# Editing a nanobody against a universal stress protein

The target was a universal stress protein from Hyphomicrobiales: MAGGKRLLCCVNGSAHAVRAVELACRLGPALGLGLTFLVVNHLRSASGFPPIRALQPEEAKEILDTAVRYARTHGIHDVGAEALEAADVAACVLDYARTRDIEHIVVGTGNPPFIGRLLIGSVSEAIVSGAHCPVTVAR

The starting nanobody, numbered sequentially like the target: QVQLQESGGGLVQPGGSLRLSCAASGDVSSILLVGWYRQSPGKQRELVATIGAGGFTFHVYSVKGRFTISRENAKNAWYLQMNSLKPEDTGVYYCHADFEDGSDSWGQGTQVTVSS

The predicted pose of the binder on its target:
Amino acid sequence: MAGGKRLLCCVNGSAHAVRAVELACRLGPALGLGLTFLVVNHLRSASGFPPIRALQPEEAKEILDTAVRYARTHGIHDVGAEALEAADVAACVLDYARTRDIEHIVVGTGNPPFIGRLLIGSVSEAIVSGAHCPVTVAR
Amino acid sequence: QVQLQESGGGLVQPGGSLRLSCAASGDVSSILLVGWYRQSPGKQRELVATIGAGGFTFHVYSVKGRFTISRENAKNAWYLQMNSLKPEDTGVYYCHADFEDGSDSWGQGTQVTVSS
């Protein structure tokens, strides 16, 4: 049965998120998939304190708006964006992908170039290990 | 191997502007991503801005609206336009490039000092 056939691009504030966005915009059309950009704002908590967001809400919105504008400038009009908050970023991405029948996930490596540049960071690794669909790690 | 050379650093007053240049030698067609990083005294090197081969740019929140990364293909050069400079922008600025074959390069750095 035809459903929403979408590629999910996970975006954060790292350098390799740039590559993830660019690759998603090439890969989605090539696979005949619409695009969804996702930011999961990491919630950190300590006992007795309210959770702390890794990003300001405006920061998450701007990352997504910039990615959507880039996609549209490159002729991609079936594009959406979503911001979520979670303590477990990888679990959140995986749950979103499963419940929305995502057919392909694109993530960055998650590492800065001076610390394990070509290694997959822990969040991206968890997404690769747990995904129900193909995952492209952009570098 | 592609080599990167930064230029354009210097001493500037708060509120002033500088334009950093990163010139690449060799075959730049294999560059996937260029980034500007900075290292302030006593701190670790941190990301400032990046630009992909497809032209998508990202700037960290602390420099948004003040700094702009760009590329000039005709000169095999990347730039960081820095406006409204603050003392906390002081540091050594490095150009970094990732290549298709999995290798990378760093420039040697250019000093930026924002002081009255």

All structures and binding effects here were computed, and none was measured.

## A53S and F58L

Taken together, A53S and F58L appeared to favor binding in the model, and this mutant became the incumbent. In CDR2, serine's hydroxyl gave position 53 a hydrogen bond to target R19. The smaller leucine at 58 left target G13 and I63 for V18, a natural hydrophobic partner. Either edit could explain the gain.

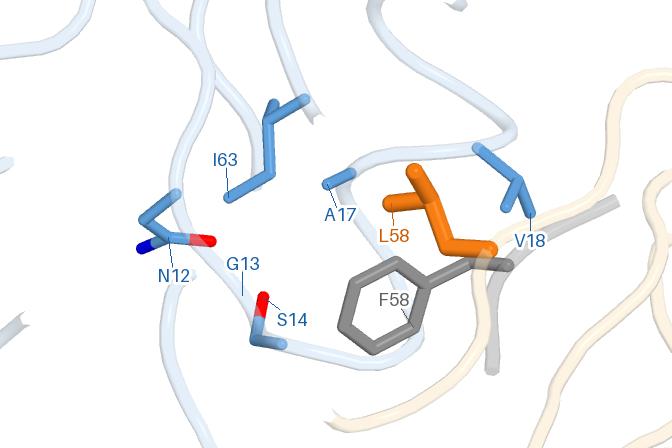
F58L near target G13, V18 and I63, with the old side chain gray, the new one orange and target residues blue. Only one of the repeated predictions is pictured each time, with dashes for its possible hydrogen bonds; the text counts only contacts that most of the models share.

## L32D, S53A and G55P

For predicted binding, L32D, S53A and G55P were strongly detrimental, leaving no reliable docked structure. CDR1's L32 had rested against target R19 and R139, and alanine could not keep S53's hydrogen bond. G55 had bonded to target E22 through its backbone, which proline would stiffen and strip of its amide hydrogen.

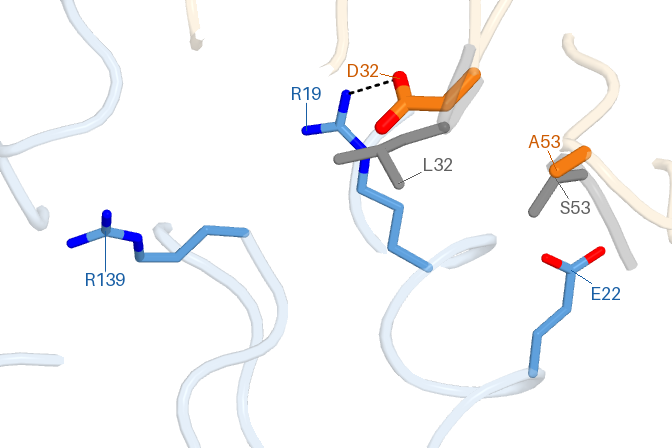
L32D and S53A with target R19, E22 and R139.

## D101R and G102D

With D101R and G102D, the binder was expected to bind less tightly. In CDR3, R101 found no stable partner, while D102 formed salt bridges with target R117 and R139. Elsewhere, binder S53 lost target R19, and binder L33 lost target H16 and V18, perhaps outweighing the new charge pairs.

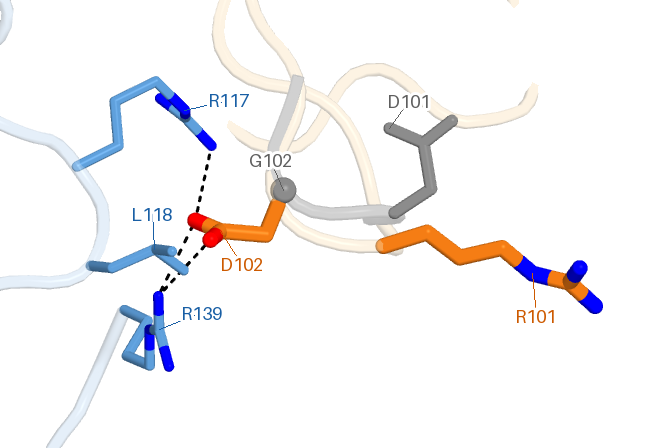
G102D and D101R with target R117, L118 and R139.

## I51L and G55P

The predicted effect of I51L and G55P was very unfavorable, and no convincing complex emerged. CDR2's I51 had only grazed target V18. Proline at 55, shared with the earlier collapse, was the likelier cause, though it was never tested alone.

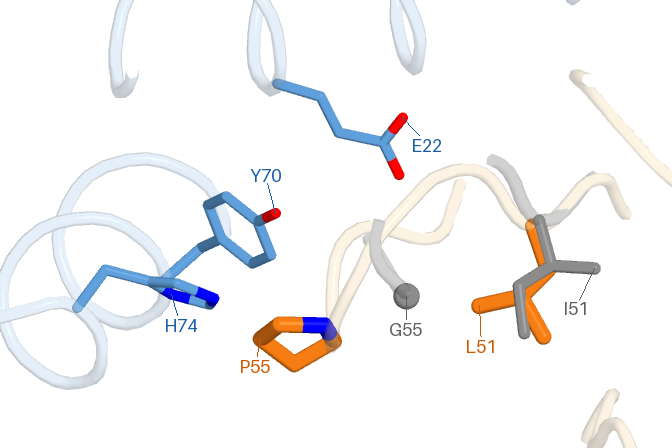
G55P and I51L laid onto the incumbent's pose, near target E22, Y70 and H74.

## G52R, D98P and D104T

Next came G52R, D98P and D104T, which badly hurt predicted binding and left the pose unresolved. Arginine may have been too bulky for CDR2's position 52, beside target V18 and E22. The CDR3 edits removed aspartates that had paired with target R117, including D98, which also hydrogen-bonded to target H16.

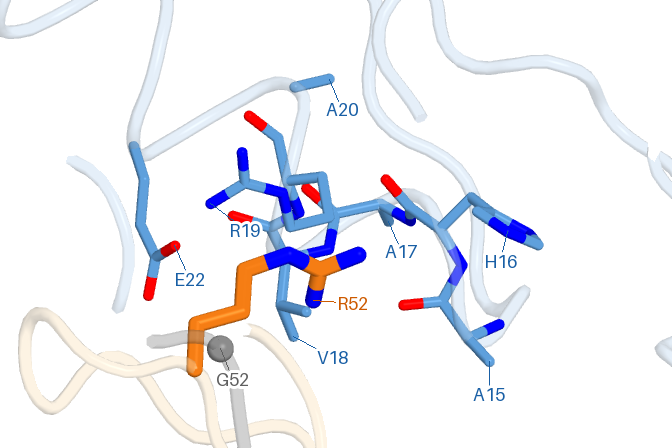
G52R laid onto the incumbent's pose, near target A15, V18, R19 and E22.

## I51V and F99I

As a pair, I51V and F99I appeared binding-neutral in the model, so the incumbent stayed. Position 51 still just brushed target V18. CDR3's position 99 still held target R139 through its backbone, a bond that needs no aromatic ring.

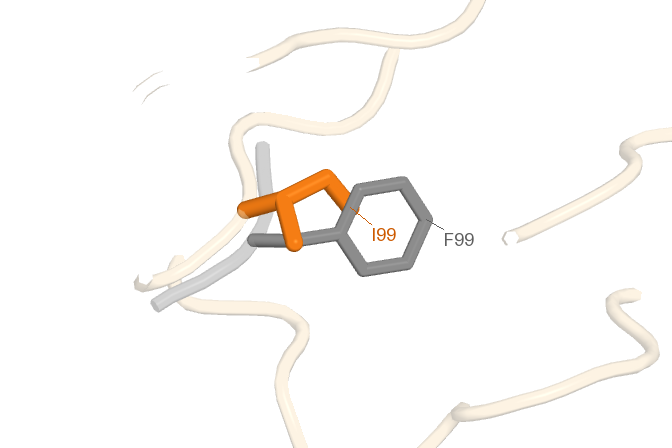
F99I, with no target residue close enough to be drawn.

## L32R and S103T

For binding to the target, L32R and S103T were predicted to be detrimental. Replacing leucine with arginine put a positive charge beside target R19, where repulsion was plausible. CDR3's position 103 lost its faint contact with target R117, and binder F99 lost its bond to target R139.

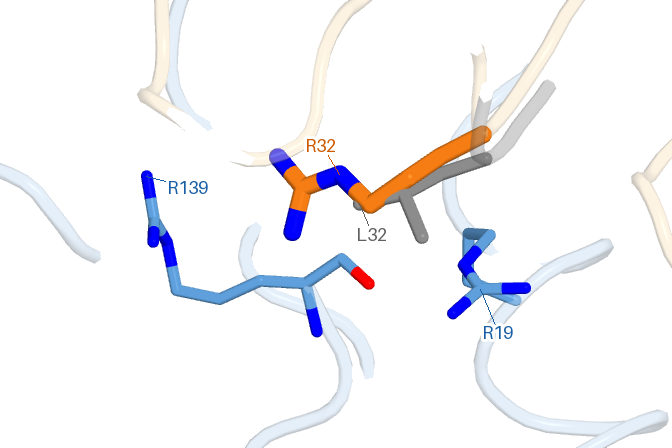
L32R with target R19 and R139.

## G54S and D98G

With G54S and D98G, weaker binding was expected. CDR2's position 54 kept its backbone bond to target E22 but lost the one to Y70. Glycine at 98 gave up the aspartate's hydrogen bond to target H16 and salt bridge to R117, with nothing in return.

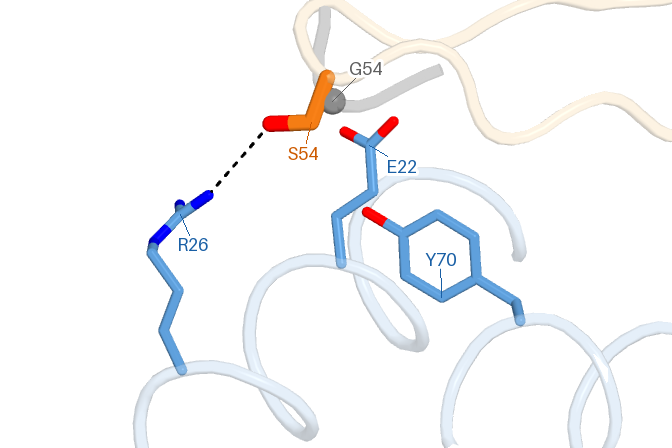
G54S with target E22, R26 and Y70.

## S53H and D98Y

The computed effect of S53H and D98Y was roughly neutral, and neither was kept. H53 dropped the bond to target R19, and Y98 exchanged polar contacts with target H16 and R117 for packing against P113 and R139. The ring's new contacts may have offset the losses.

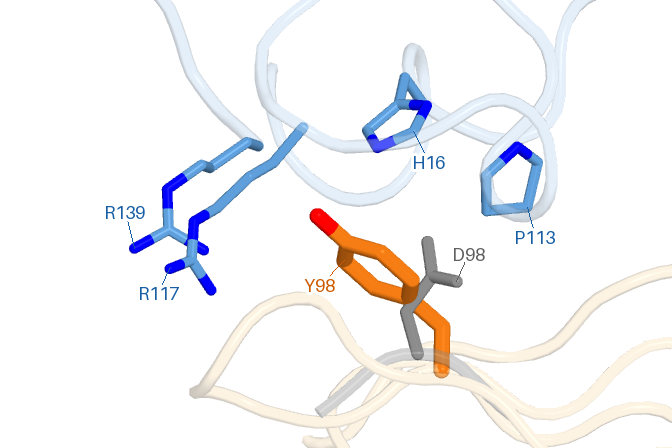
D98Y with target H16, P113, R117 and R139.

## T57I, L58H and D104Y

Now consider T57I, L58H and D104Y, which hurt predicted binding. I57 stayed marginal, near target T66, while H58 gained a hydrogen bond to the backbone of target G13. However, Y104 forfeited the salt bridge to target R117, and binder L33 came away from target A15, H16 and V18. Those losses may have dominated.

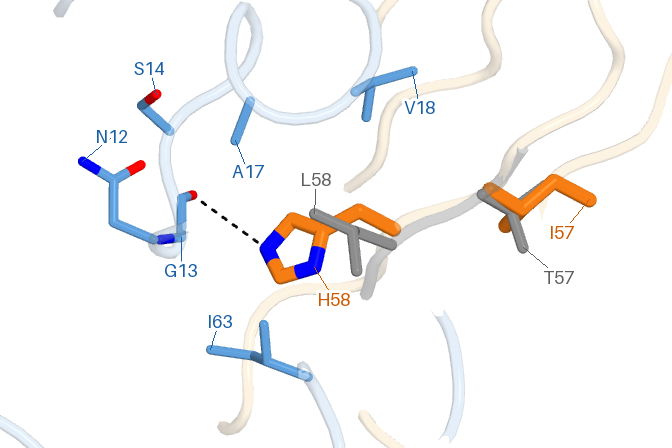
L58H and T57I with target G13, S14, V18 and I63.

## T50A and G54E

Together, T50A and G54E appeared to favor binding in the model, making this mutant the new incumbent. CDR2's A50 kept target A15 but let go of V18. E54 preserved the backbone bonds to target E22 and Y70 and added a salt bridge to R26. That attraction probably outweighed placing another acid near target E22.

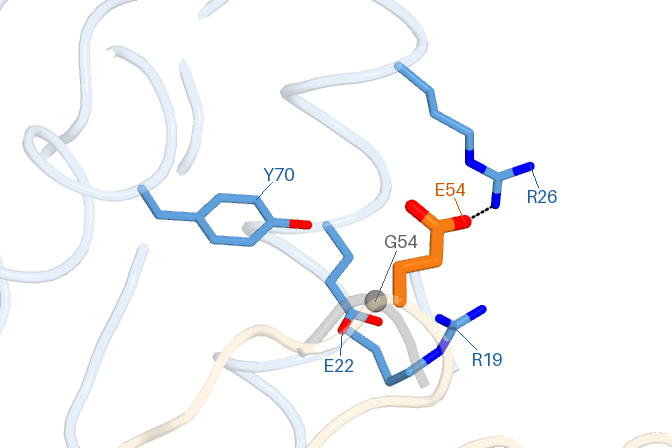
G54E with target R19, E22, R26 and Y70.

## E54M, L58G and D98R

For modeled binding, E54M, L58G and D98R were detrimental. Methionine still lay against target R26 but had no charge to pair with it. Glycine surrendered leucine's packing against target G13 and V18, and R98 lost the hydrogen bond to target H16.

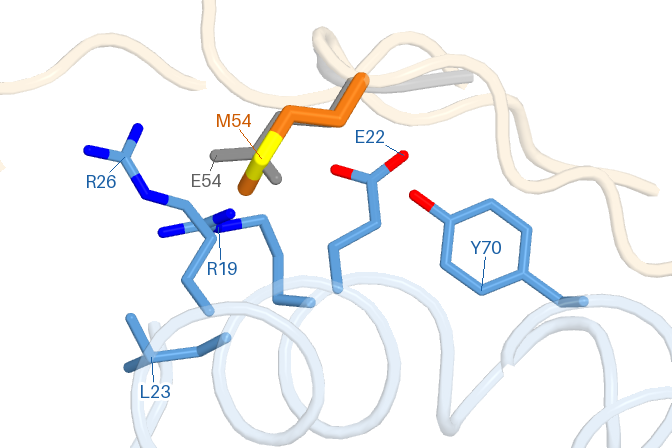
E54M with target E22, R26 and Y70.

## T57V, L58H and F99L

With T57V, L58H and F99L, tighter binding was expected, and this mutant became the incumbent. V57 remained peripheral, and L99 kept the backbone bond to target R139. H58 traded packing on target V18 for a hydrogen bond to G13's backbone, this time with binder L33 undisturbed. That bond was the clearest gain, although no mutant isolated it.

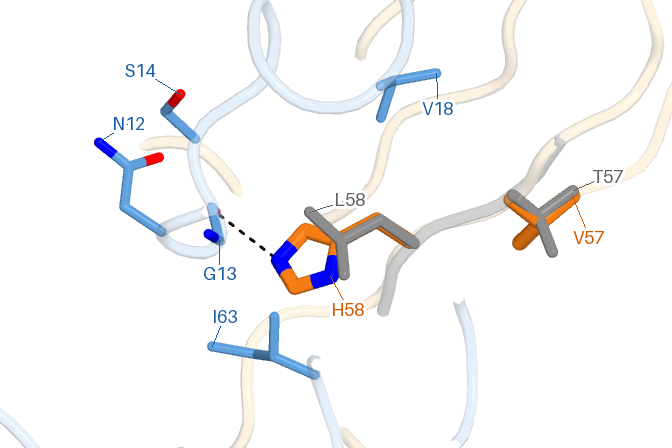
L58H and T57V with target G13, S14, V18 and I63.

## L33Y, G55L and D101N

The predicted effect of L33Y, G55L and D101N was severely unfavorable, with no dependable binding mode. CDR1's L33 had nestled against target A15, H16, V18 and R19, where tyrosine may have been too large. Leucine might also have crowded position 55 beside target E22. D101 had hardly reached target R139.

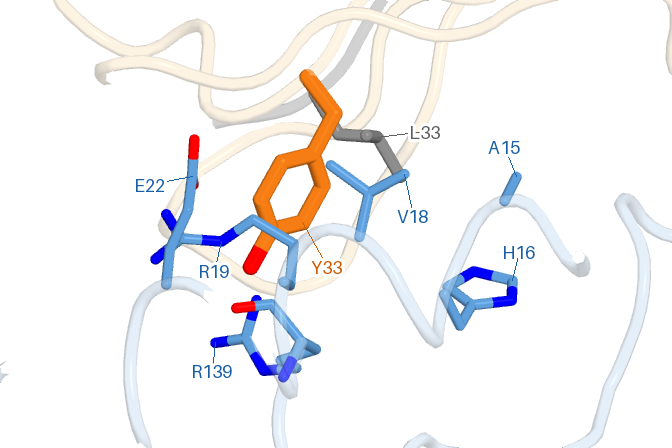
L33Y laid onto the incumbent's pose, near target A15, H16, V18 and R19.

## E54G and H58F

Then came E54G and H58F, which restored the starting residues and weakened predicted binding. Glycine kept the backbone bonds but lost the salt bridge to target R26. Phenylalanine packed against target G13 and I63 but could not replace histidine's hydrogen bond.

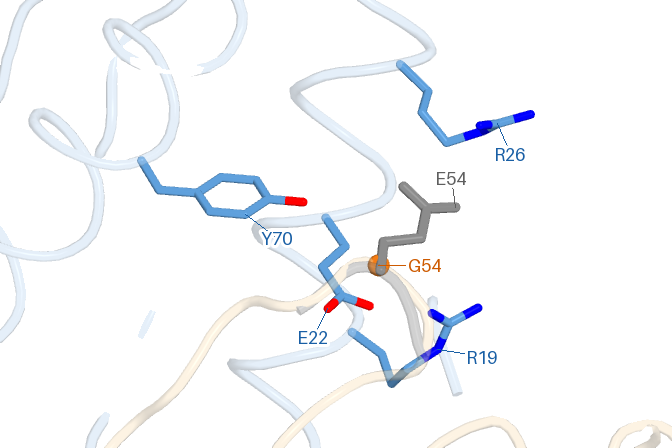
E54G with target R19, E22, R26 and Y70.

## E54D and H96R

Taken together, E54D and H96R appeared to strongly disfavor binding, and the model found no trustworthy pose. The shorter aspartate might have missed target R26 while holding its charge near E22. CDR3's H96 had leaned on target P113, where a long, charged arginine might have fit poorly. The two effects could not be separated.

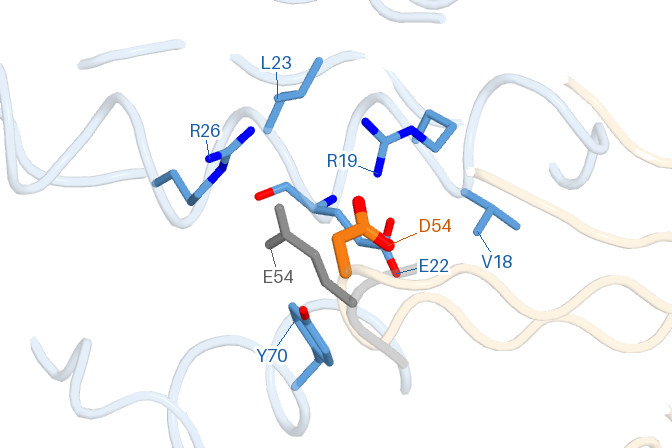
E54D laid onto the incumbent's pose, near target E22, R26 and Y70.

## What this target wants from a binder

The best design carried T50A, A53S, G54E, T57V, F58H and F99L. It had a confidently modeled interface and was predicted to bind far better than the start: QVQLQESGGGLVQPGGSLRLSCAASGDVSSILLVGWYRQSPGKQRELVAAIGSEGFVHHVYSVKGRFTISRENAKNAWYLQMNSLKPEDTGVYYCHADLEDGSDSWGQGTQVTVSS

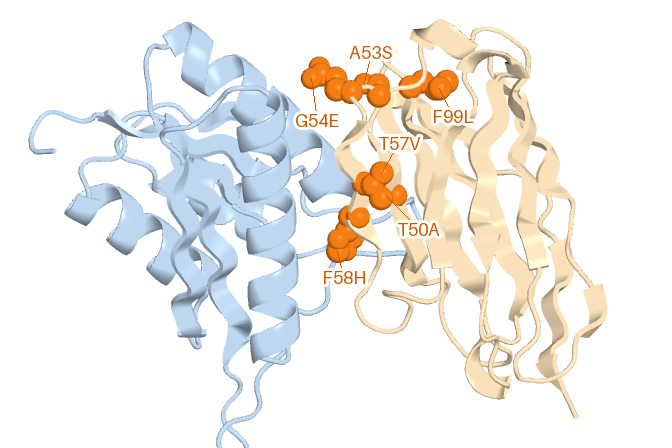
The final complex, with the target pale blue, the binder pale orange and changed side chains as orange spheres.

The predictions favor a hydrophobic center on the target helix running from A15 to R26. Binder L33 covered its start, L32 lay against R19, and aromatic F56 bridged target V18, V21 and E22 to T66, A67 and Y70 on a neighboring helix. Binder Y37, H96 and W106 gathered on target P113.

Around that center, they favor polar side chains with specific partners: glutamate at binder 54 for target R26, histidine at 58 for G13's backbone, and serine at 53 for R19. Binder D98 bonded to target H16, although a mutant replacing both it and S53 held level. Small residues suited binder 50, 52 and 55. The backbone of binder 54 to 56 held target E22, and that of 99 and 100 held R139, with several hydrophobic side chains tolerated at 99.

The predictions argue against replacing binder G55, adding bulk at 33 or 52, charging 32, shortening or neutralizing E54, or giving up L33's packing for new contacts elsewhere. Because every mutant combined edits, each of these preferences remains an inference.